# Nanobody variants against a YcfA-like protein

Target, YcfA-like protein: MTRREKLLEAICTNPKAVRFEDACQAAKHLGFIHHGGKGSHRAFKRKGEPVQLNFQNRQGTIPPYQARQLIAMIRKYGGNR

Starting nanobody (both chains numbered sequentially): EVQLVESGGGLVQPGGSLRLSCAASGVTSSDYVMGWFRQAPGKGREFVATHYSGRLFDRTNYADSVKGRFTISRDNAGNSVYLQMNSLRAEDTAVYYCLFFEIPANPLNLGGEYWGQGTQVTVSS

A model of the two together, with the target as the first chain:
Amino acid sequence: MTRREKLLEAICTNPKAVRFEDACQAAKHLGFIHHGGKGSHRAFKRKGEPVQLNFQNRQGTIPPYQARQLIAMIRKYGGNR
Amino acid sequence: EVQLVESGGGLVQPGGSLRLSCAASGVTSSDYVMGWFRQAPGKGREFVATHYSGRLFDRTNYADSVKGRFTISRDNAGNSVYLQMNSLRAEDTAVYYCLFFEIPANPLNLGGEYWGQGTQVTVSS
Repeated sequence: MTRREKLLEAICTNPKAVRFEDACQAAKHLGFIHHGGKGSHRAFKRKGEPVQLNFQNRQGTIPPYQARQLIAMIRKYGGNR
Repeated sequence: EVQLVESGGGLVQPGGSLRLSCAASGVTSSDYVMGWFRQAPGKGREFVATHYSGRLFDRTNYADSVKGRFTISRDNAGNSVYLQMNSLRAEDTAVYYCLFFEIPANPLNLGGEYWGQGTQVTVSS
């Protein structure tokens, strides 16, 4: 199982404790590009995808609703590279 | 709206076993996480075990402190999850909460996070 697959699966199985850095890394693995934000906030966009991912670093993890949005993108883009 | 009904807590001696159950109703999402968290007195809510059910993959995950002793399983016909707890220890004493965490197919739909009422597990000689 690849490092990418391990990351995506860890996020999906523990959405209440997704690390900020892991969320950003997962977004990049899904073809999202850092679009804006700095410090404790990051925004990511993917060409052709109307949904923007935003992550807020709250004591090392992202809010669960942001994890849910990320997991929805994993569902959409994560099966085939 | 998702509703959860938990059962199976109780008082047991160290080394004993218990089986927790959580039944979900009102489920409309195709992907979701179900599982168990626990909270000991004076501590935060701690991850125990989860099952991600999704079209892309189907996976379980366990806290290191319970690996090899606890087993999460589900009823294939329904939206129920079970936690078989073996070789119980005093440190397993806590209120155990069932979690249902929705992953809607439409990413613009935020979905929900639902918790059971909690069931007390006490491990004491």

All structures and binding outcomes here come from computed predictions, with nothing measured.

## Gly111Asp

Q: With Gly111Asp in the binder, is the predicted complex more or less stable?

A: Much less stable. CDR3's Gly111 only grazes target Arg68, and aspartate leaves no reliable pose. Despite the attractive charge, the loop may need glycine's small size or flexibility.

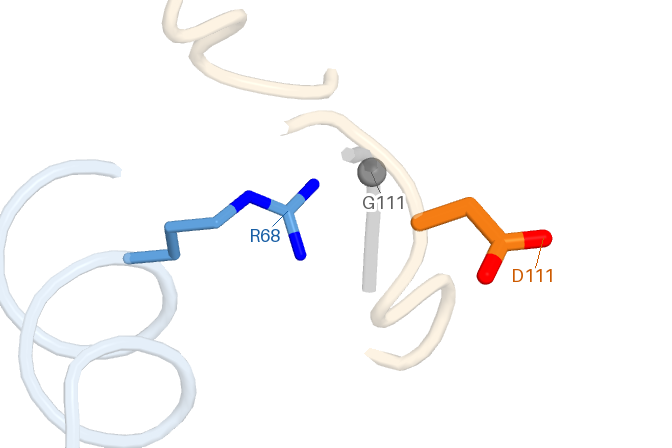
Gly111Asp beside target Arg68, with old side chains gray, new ones orange and target residues blue. Here and below, any dashes link polar atoms that lie close in one sampled model; the text follows the consensus of the predictions, so the two can differ.

## Ile103Glu

Q: Is Ile103Glu predicted to hurt or help binding?

A: It hurts badly. CDR3's Ile103 rests against Arg68 and Ile71 on a target helix. With glutamate, no convincing pose emerges, plausibly because a charge cannot replace that nonpolar packing.

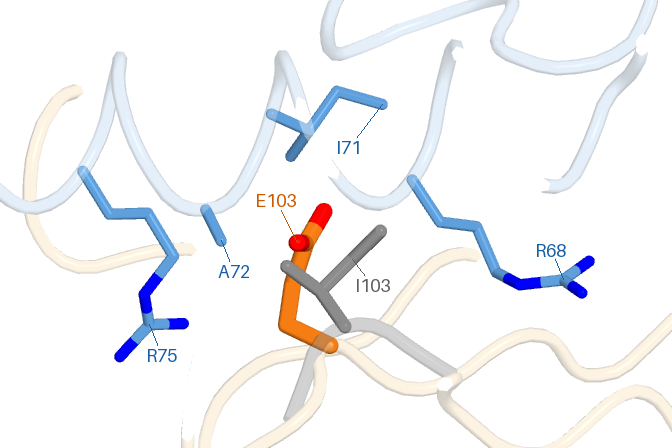
Ile103Glu with target Arg68, Ile71, Ala72 and Arg75.

## Leu108Ala

Q: Does Leu108Ala weaken predicted binding?

A: No, it strengthens it, and this variant becomes the current lead. CDR3's Leu108 presses on target Val51, which alanine merely brushes. Two hydrogen bonds disappear elsewhere, but binder Ile103 and Pro104 gain target Ala72, and binder Leu56 gains target Arg75. Trimming the side chain may let the loop settle against the helix.

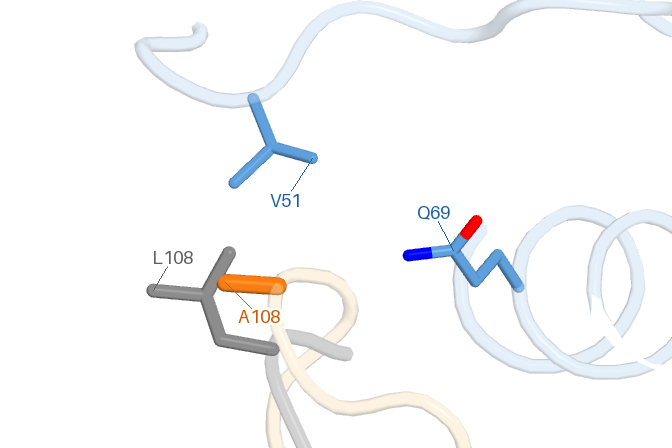
Leu108Ala with target Val51 and Gln69.

## Ile103Leu

Q: Would Ile103Leu make the modelled complex more or less stable?

A: Far less stable. In the current lead, Ile103 touches target Arg68, Ile71 and Ala72, yet the equally hydrophobic leucine yields no dependable pose. Since glutamate also fails, isoleucine's particular branched shape seems to matter.

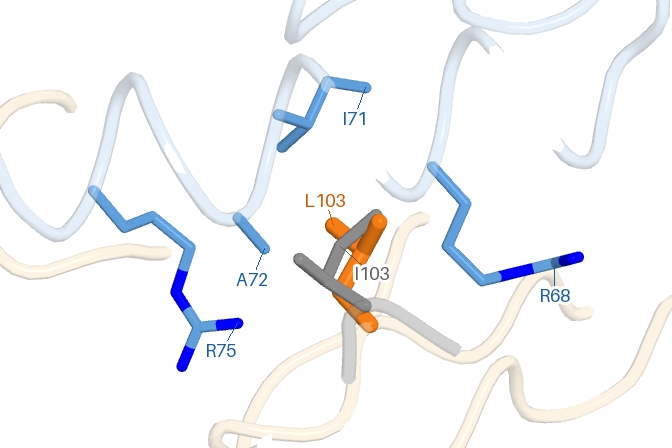
Ile103Leu with target Arg68, Ile71, Ala72 and Arg75.

## Asn109Asp

Q: Is Asn109Asp expected to hurt or help binding?

A: Neither, so the current lead stays. Both residues at this CDR3 position only skim target Gln69, probably leaving the added charge little to act on.

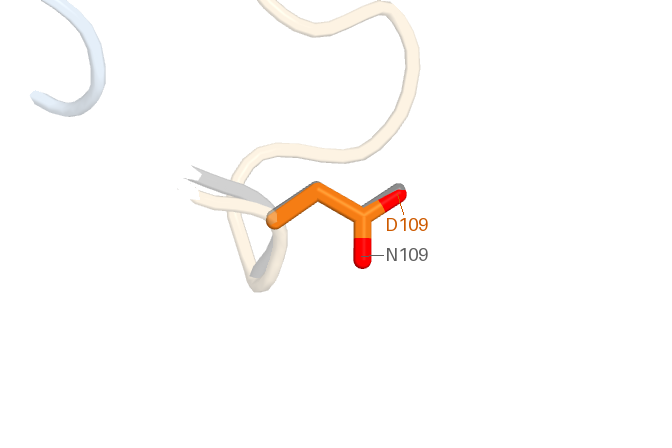
Asn109Asp, with no target residue near enough to draw.

## Arg55Lys

Q: Does Arg55Lys weaken computed binding?

A: No, it looks unaffected, and the change is not kept. CDR2's Arg55 lies near the similarly charged target Arg75. Lysine makes no lasting contact, and binder Leu56 loses its hold on Arg75. Reduced repulsion may offset reduced packing.

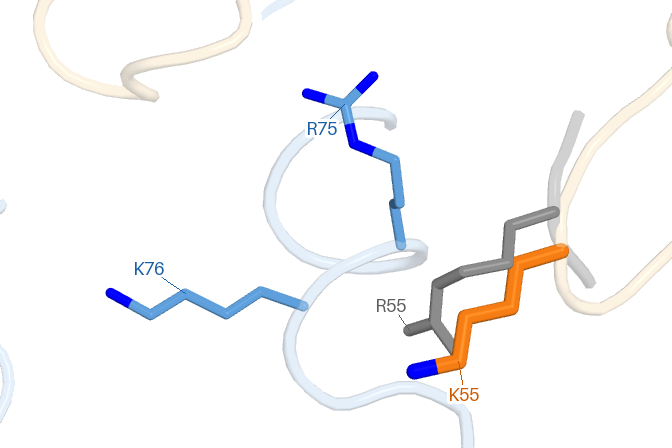
Arg55Lys with target Arg75 and Lys76.

## Val33Trp

Q: With Val33Trp, is the predicted complex more or less stable?

A: Less stable. CDR1's Val33 sits against Pro15 in a target loop. Tryptophan keeps that contact and hydrogen-bonds to the target's Thr13 backbone, but binder Thr50 loses its own bond there and framework Phe37 leaves target Lys16. The large ring appears to displace its neighbors.

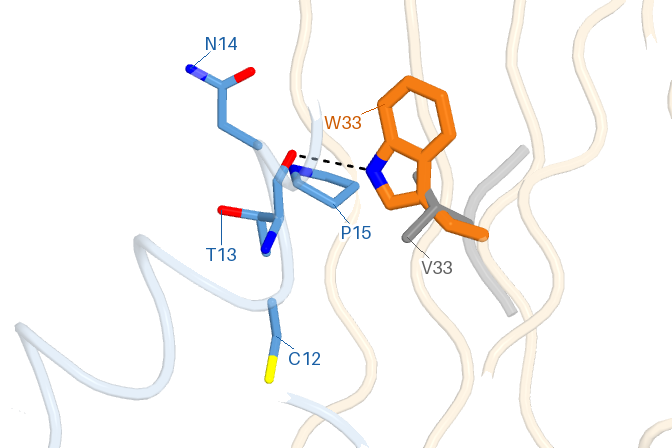
Val33Trp with target Cys12, Thr13, Asn14 and Pro15.

## Phe57Trp

Q: Is Phe57Trp predicted to hurt or help binding?

A: Neither, and phenylalanine stays. CDR2's Phe57 covers target Leu8, Glu9 and Cys12. Tryptophan also reaches target Ile74, while binder Tyr52 and Leu56 lose target Ile71 and Arg75, respectively. The trade seems roughly even.

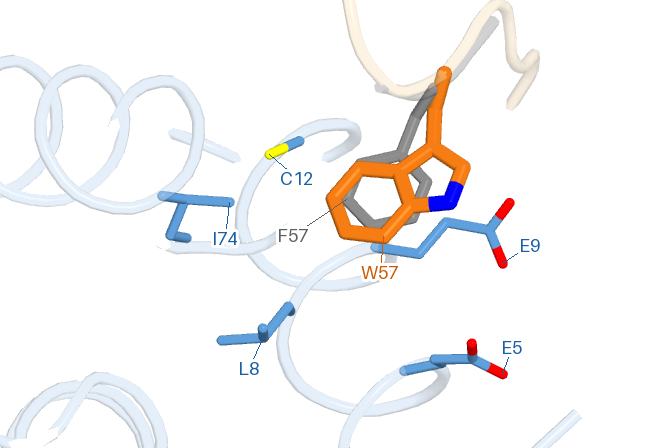
Phe57Trp with target Glu5, Leu8, Glu9, Cys12 and Ile74.

## Pro107Leu

Q: Does Pro107Leu weaken modelled binding?

A: Yes, greatly. CDR3's Pro107 lies against target Ala72 and Met73, with a backbone hydrogen bond to target Gln69. Leucine touches target Val51 and Met73 but gives up Ala72 and that bond, while binder Ile103 loses target Arg68. Proline's rigidity probably holds the loop in shape.

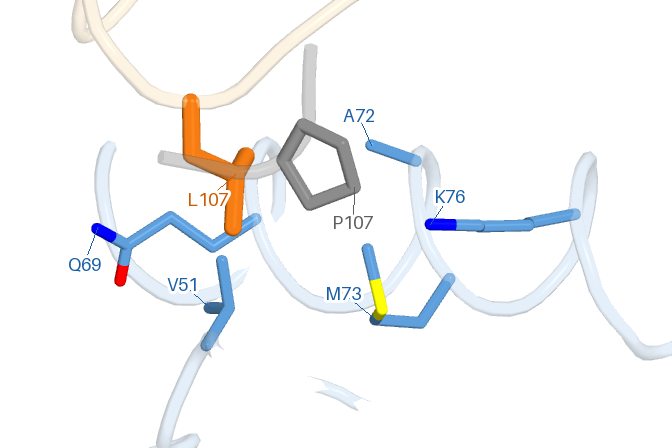
Pro107Leu with target Val51, Gln69, Ala72, Met73 and Lys76.

## Asp31Met

Q: Would Asp31Met make the computed complex more or less stable?

A: Much less stable. CDR1's Asp31 forms a salt bridge with target Arg75. Methionine still touches the arginine but cannot pair with its charge, which is the likely cost. Binder Leu56 also slips off Arg75.

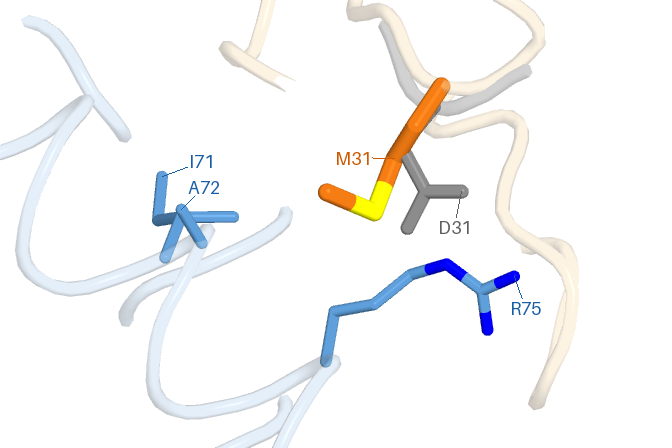
Asp31Met with target Ile71, Ala72 and Arg75.

## Tyr52Asp/Gly111Tyr

Q: Is Tyr52Asp/Gly111Tyr expected to hurt or help binding?

A: It hurts severely, leaving no trustworthy pose. CDR2 gives up a ring that covers target Cys12, Thr13 and Ile71, while CDR3 gains bulk near target Arg68. Either change could be responsible.

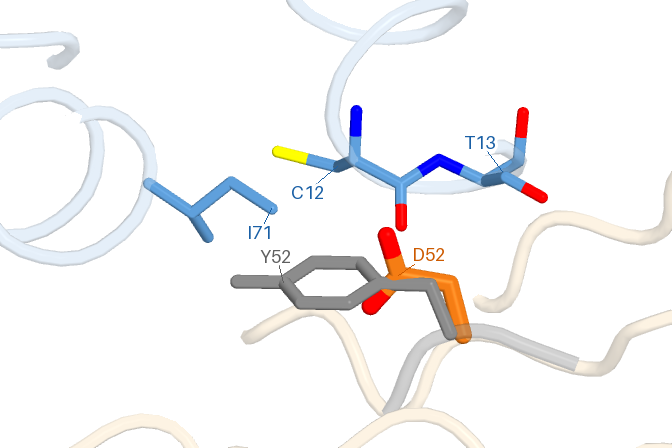
Tyr52Asp with target Cys12, Thr13 and Ile71, the variant overlaid on the earlier design's pose.

## Thr50Ser/Leu110Gly

Q: Does Thr50Ser/Leu110Gly weaken predicted binding?

A: No, it strengthens it, and both changes join the current lead. In CDR2, Ser50 preserves threonine's hydrogen bond to the target's Thr13 backbone. In CDR3, Gly110 gives up leucine's packing on target Tyr65 and its backbone bond to target Arg68. However, the backbones of binder Glu102 and Gly112 now bond to Arg68, and framework Asn61 bonds to Thr13. A more flexible loop may fit better, though neither change is tested alone.

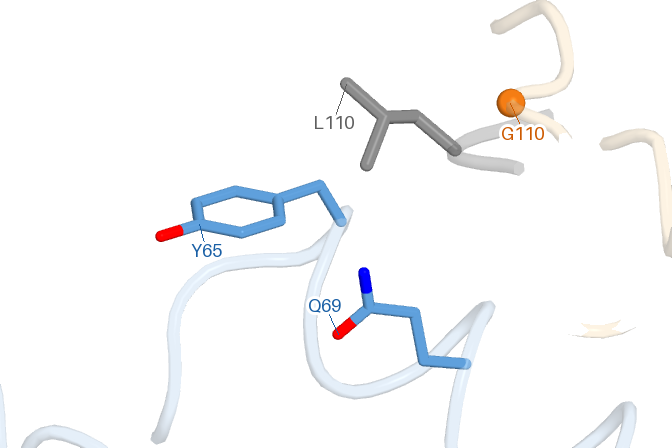
Leu110Gly with target Tyr65 and Gln69.

## Tyr52Gln/Phe57Met

Q: With Tyr52Gln/Phe57Met, is the modelled complex more or less stable?

A: Far less stable. Both CDR2 rings normally lie around target Cys12. Without them the binder takes a different pose, in which its Gln52 bonds to the backbone of the target's own Gln52 and its Met57 finds no steady partner. The rings probably help position the binder, but their separate roles are unresolved.

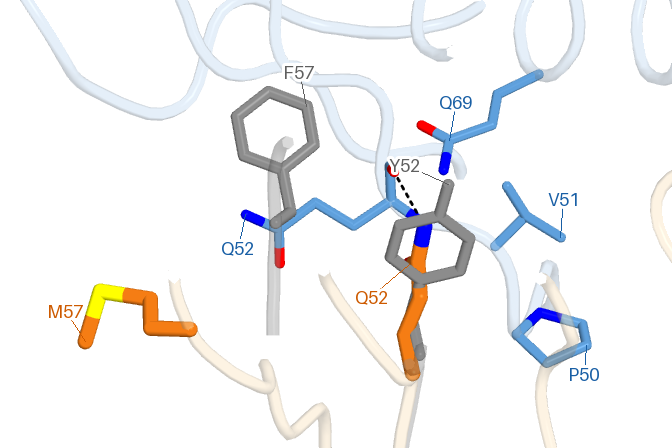
Tyr52Gln/Phe57Met with target Pro50, Val51, Gln52 and Gln69, the old binder overlaid on the new pose.

## Asp58Ser

Q: Is Asp58Ser predicted to hurt or help binding?

A: It helps greatly, and this variant becomes the current lead. Neither residue at this CDR2 position touches the target consistently, so direct contacts do not explain the gain. Elsewhere, binder Arg59, Pro104 and Pro107 pick up target Thr13, Ala72 and Lys76, respectively, suggesting an indirect adjustment of the fit.

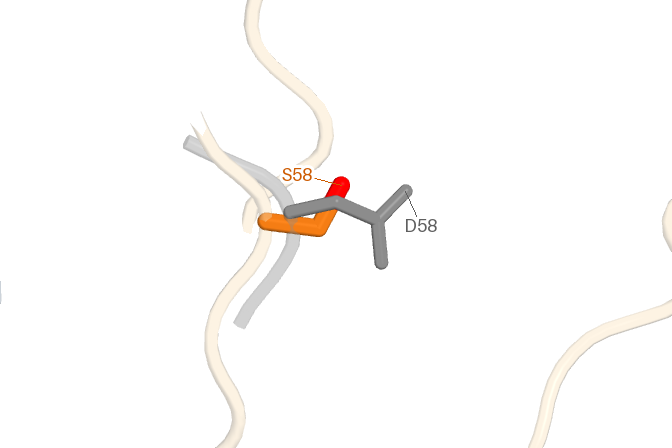
Asp58Ser, with no target residue within drawing range.

## Ser50Thr/Phe101Asp

Q: Does Ser50Thr/Phe101Asp weaken computed binding?

A: Yes, it does. The restored Thr50 keeps the bond to target Thr13. CDR3's Phe101 spans target Pro15, Pro64 and Arg68, whereas aspartate drops Pro64 and forms salt bridges with target Lys16 and Arg68. Binder Arg55 also loses target Arg75. Charge pairs may be a poor substitute for the ring, although the reversal at position 50 could contribute.

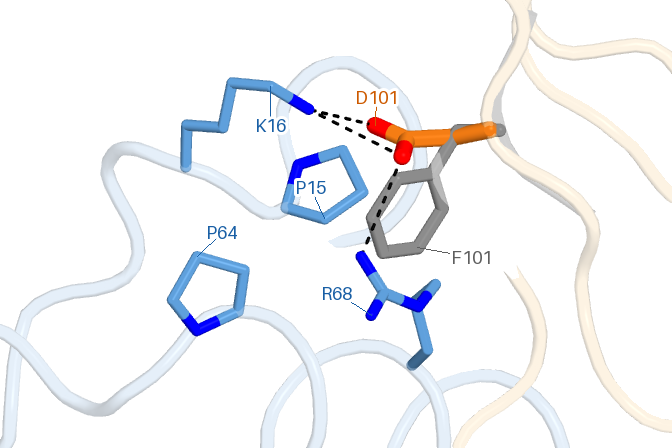
Phe101Asp with target Pro15, Lys16, Pro64 and Arg68.

## Leu56His

Q: Would Leu56His make the predicted complex more or less stable?

A: Much less stable. CDR2's Leu56 nestles against target Arg75, Gly78 and Gly79, where a helix ends. Histidine keeps these contacts and adds hydrogen bonds to the target backbone, but binder Phe47, Tyr52 and Phe57 lose target Asn14, Ile71 and Ile74, respectively. The polar ring may pull the surrounding packing out of line.

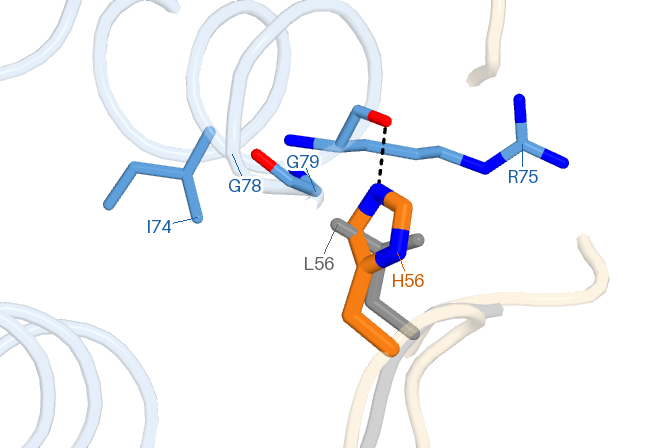
Leu56His with target Ile74, Arg75, Gly78 and Gly79.

## Ala105Leu

Q: Is Ala105Leu expected to hurt or help binding?

A: It hurts badly. CDR3's Ala105 hardly reaches target Arg75. With leucine, the binder backbone at positions 104 and 105 bonds to that arginine, while binder Ser30 and Arg55 lose their hydrogen bonds to it. The extra bulk seems to disturb a better arrangement around Arg75.

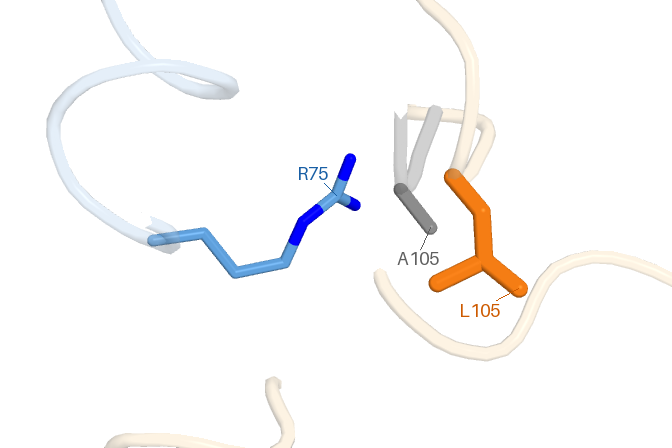
Ala105Leu beside target Arg75.

## Phe101Glu/Gly112Leu

Q: Does Phe101Glu/Gly112Leu weaken modelled binding?

A: Yes, it does. In CDR3, Glu101 forms a salt bridge with target Arg68 but loses phenylalanine's contact with target Pro64. The backbone bonds to Arg68 from binder positions 102 and 112 also vanish. This fits a preference for a ring at 101, a glycine at 112, or both.

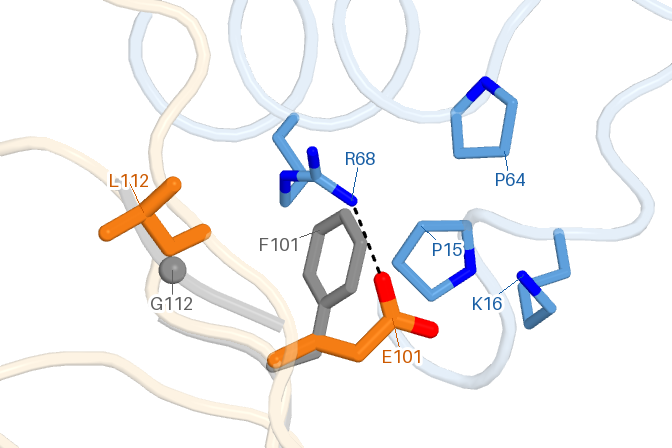
Phe101Glu/Gly112Leu with target Pro15, Lys16, Pro64 and Arg68.

## What the target wants from a binder

The best design carries Thr50Ser/Asp58Ser/Leu108Ala/Leu110Gly. It has a confidently modelled interface and is predicted to bind far better than the starting nanobody.

Final sequence: EVQLVESGGGLVQPGGSLRLSCAASGVTSSDYVMGWFRQAPGKGREFVASHYSGRLFSRTNYADSVKGRFTISRDNAGNSVYLQMNSLRAEDTAVYYCLFFEIPANPANGGGEYWGQGTQVTVSS

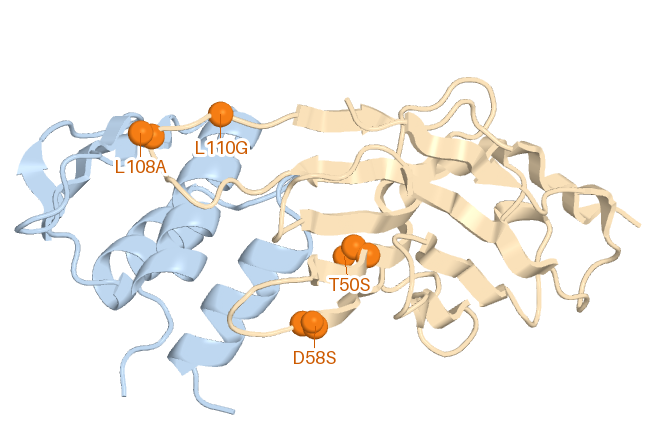
The whole final complex, with the target pale blue, the binder pale orange and side chains that differ from the start as orange spheres.

Along the target helix bearing Arg68, Ile71 and Ala72, the predictions favor closely fitted nonpolar residues in CDR3: isoleucine specifically at 103, proline at 107 and probably phenylalanine at 101. Small residues suit binder positions 105 and 108, and apparently 110 to 112, where the backbone at 111 and 112 bonds to Arg68.

At target Arg75, they favor the binder's negatively charged Asp31, with Leu56 alongside. Around target Cys12, Thr13 and Pro15, they favor aromatic rings at binder positions 52 and 57, a compact Val33 and a hydroxyl at 50. Just off the interface, serine is strongly preferred to aspartate at binder position 58.

The predictions argue against adding bulk at binder positions 33 and 105, trading nonpolar packing for charge, and gaining a hydrogen bond at the expense of neighboring contacts.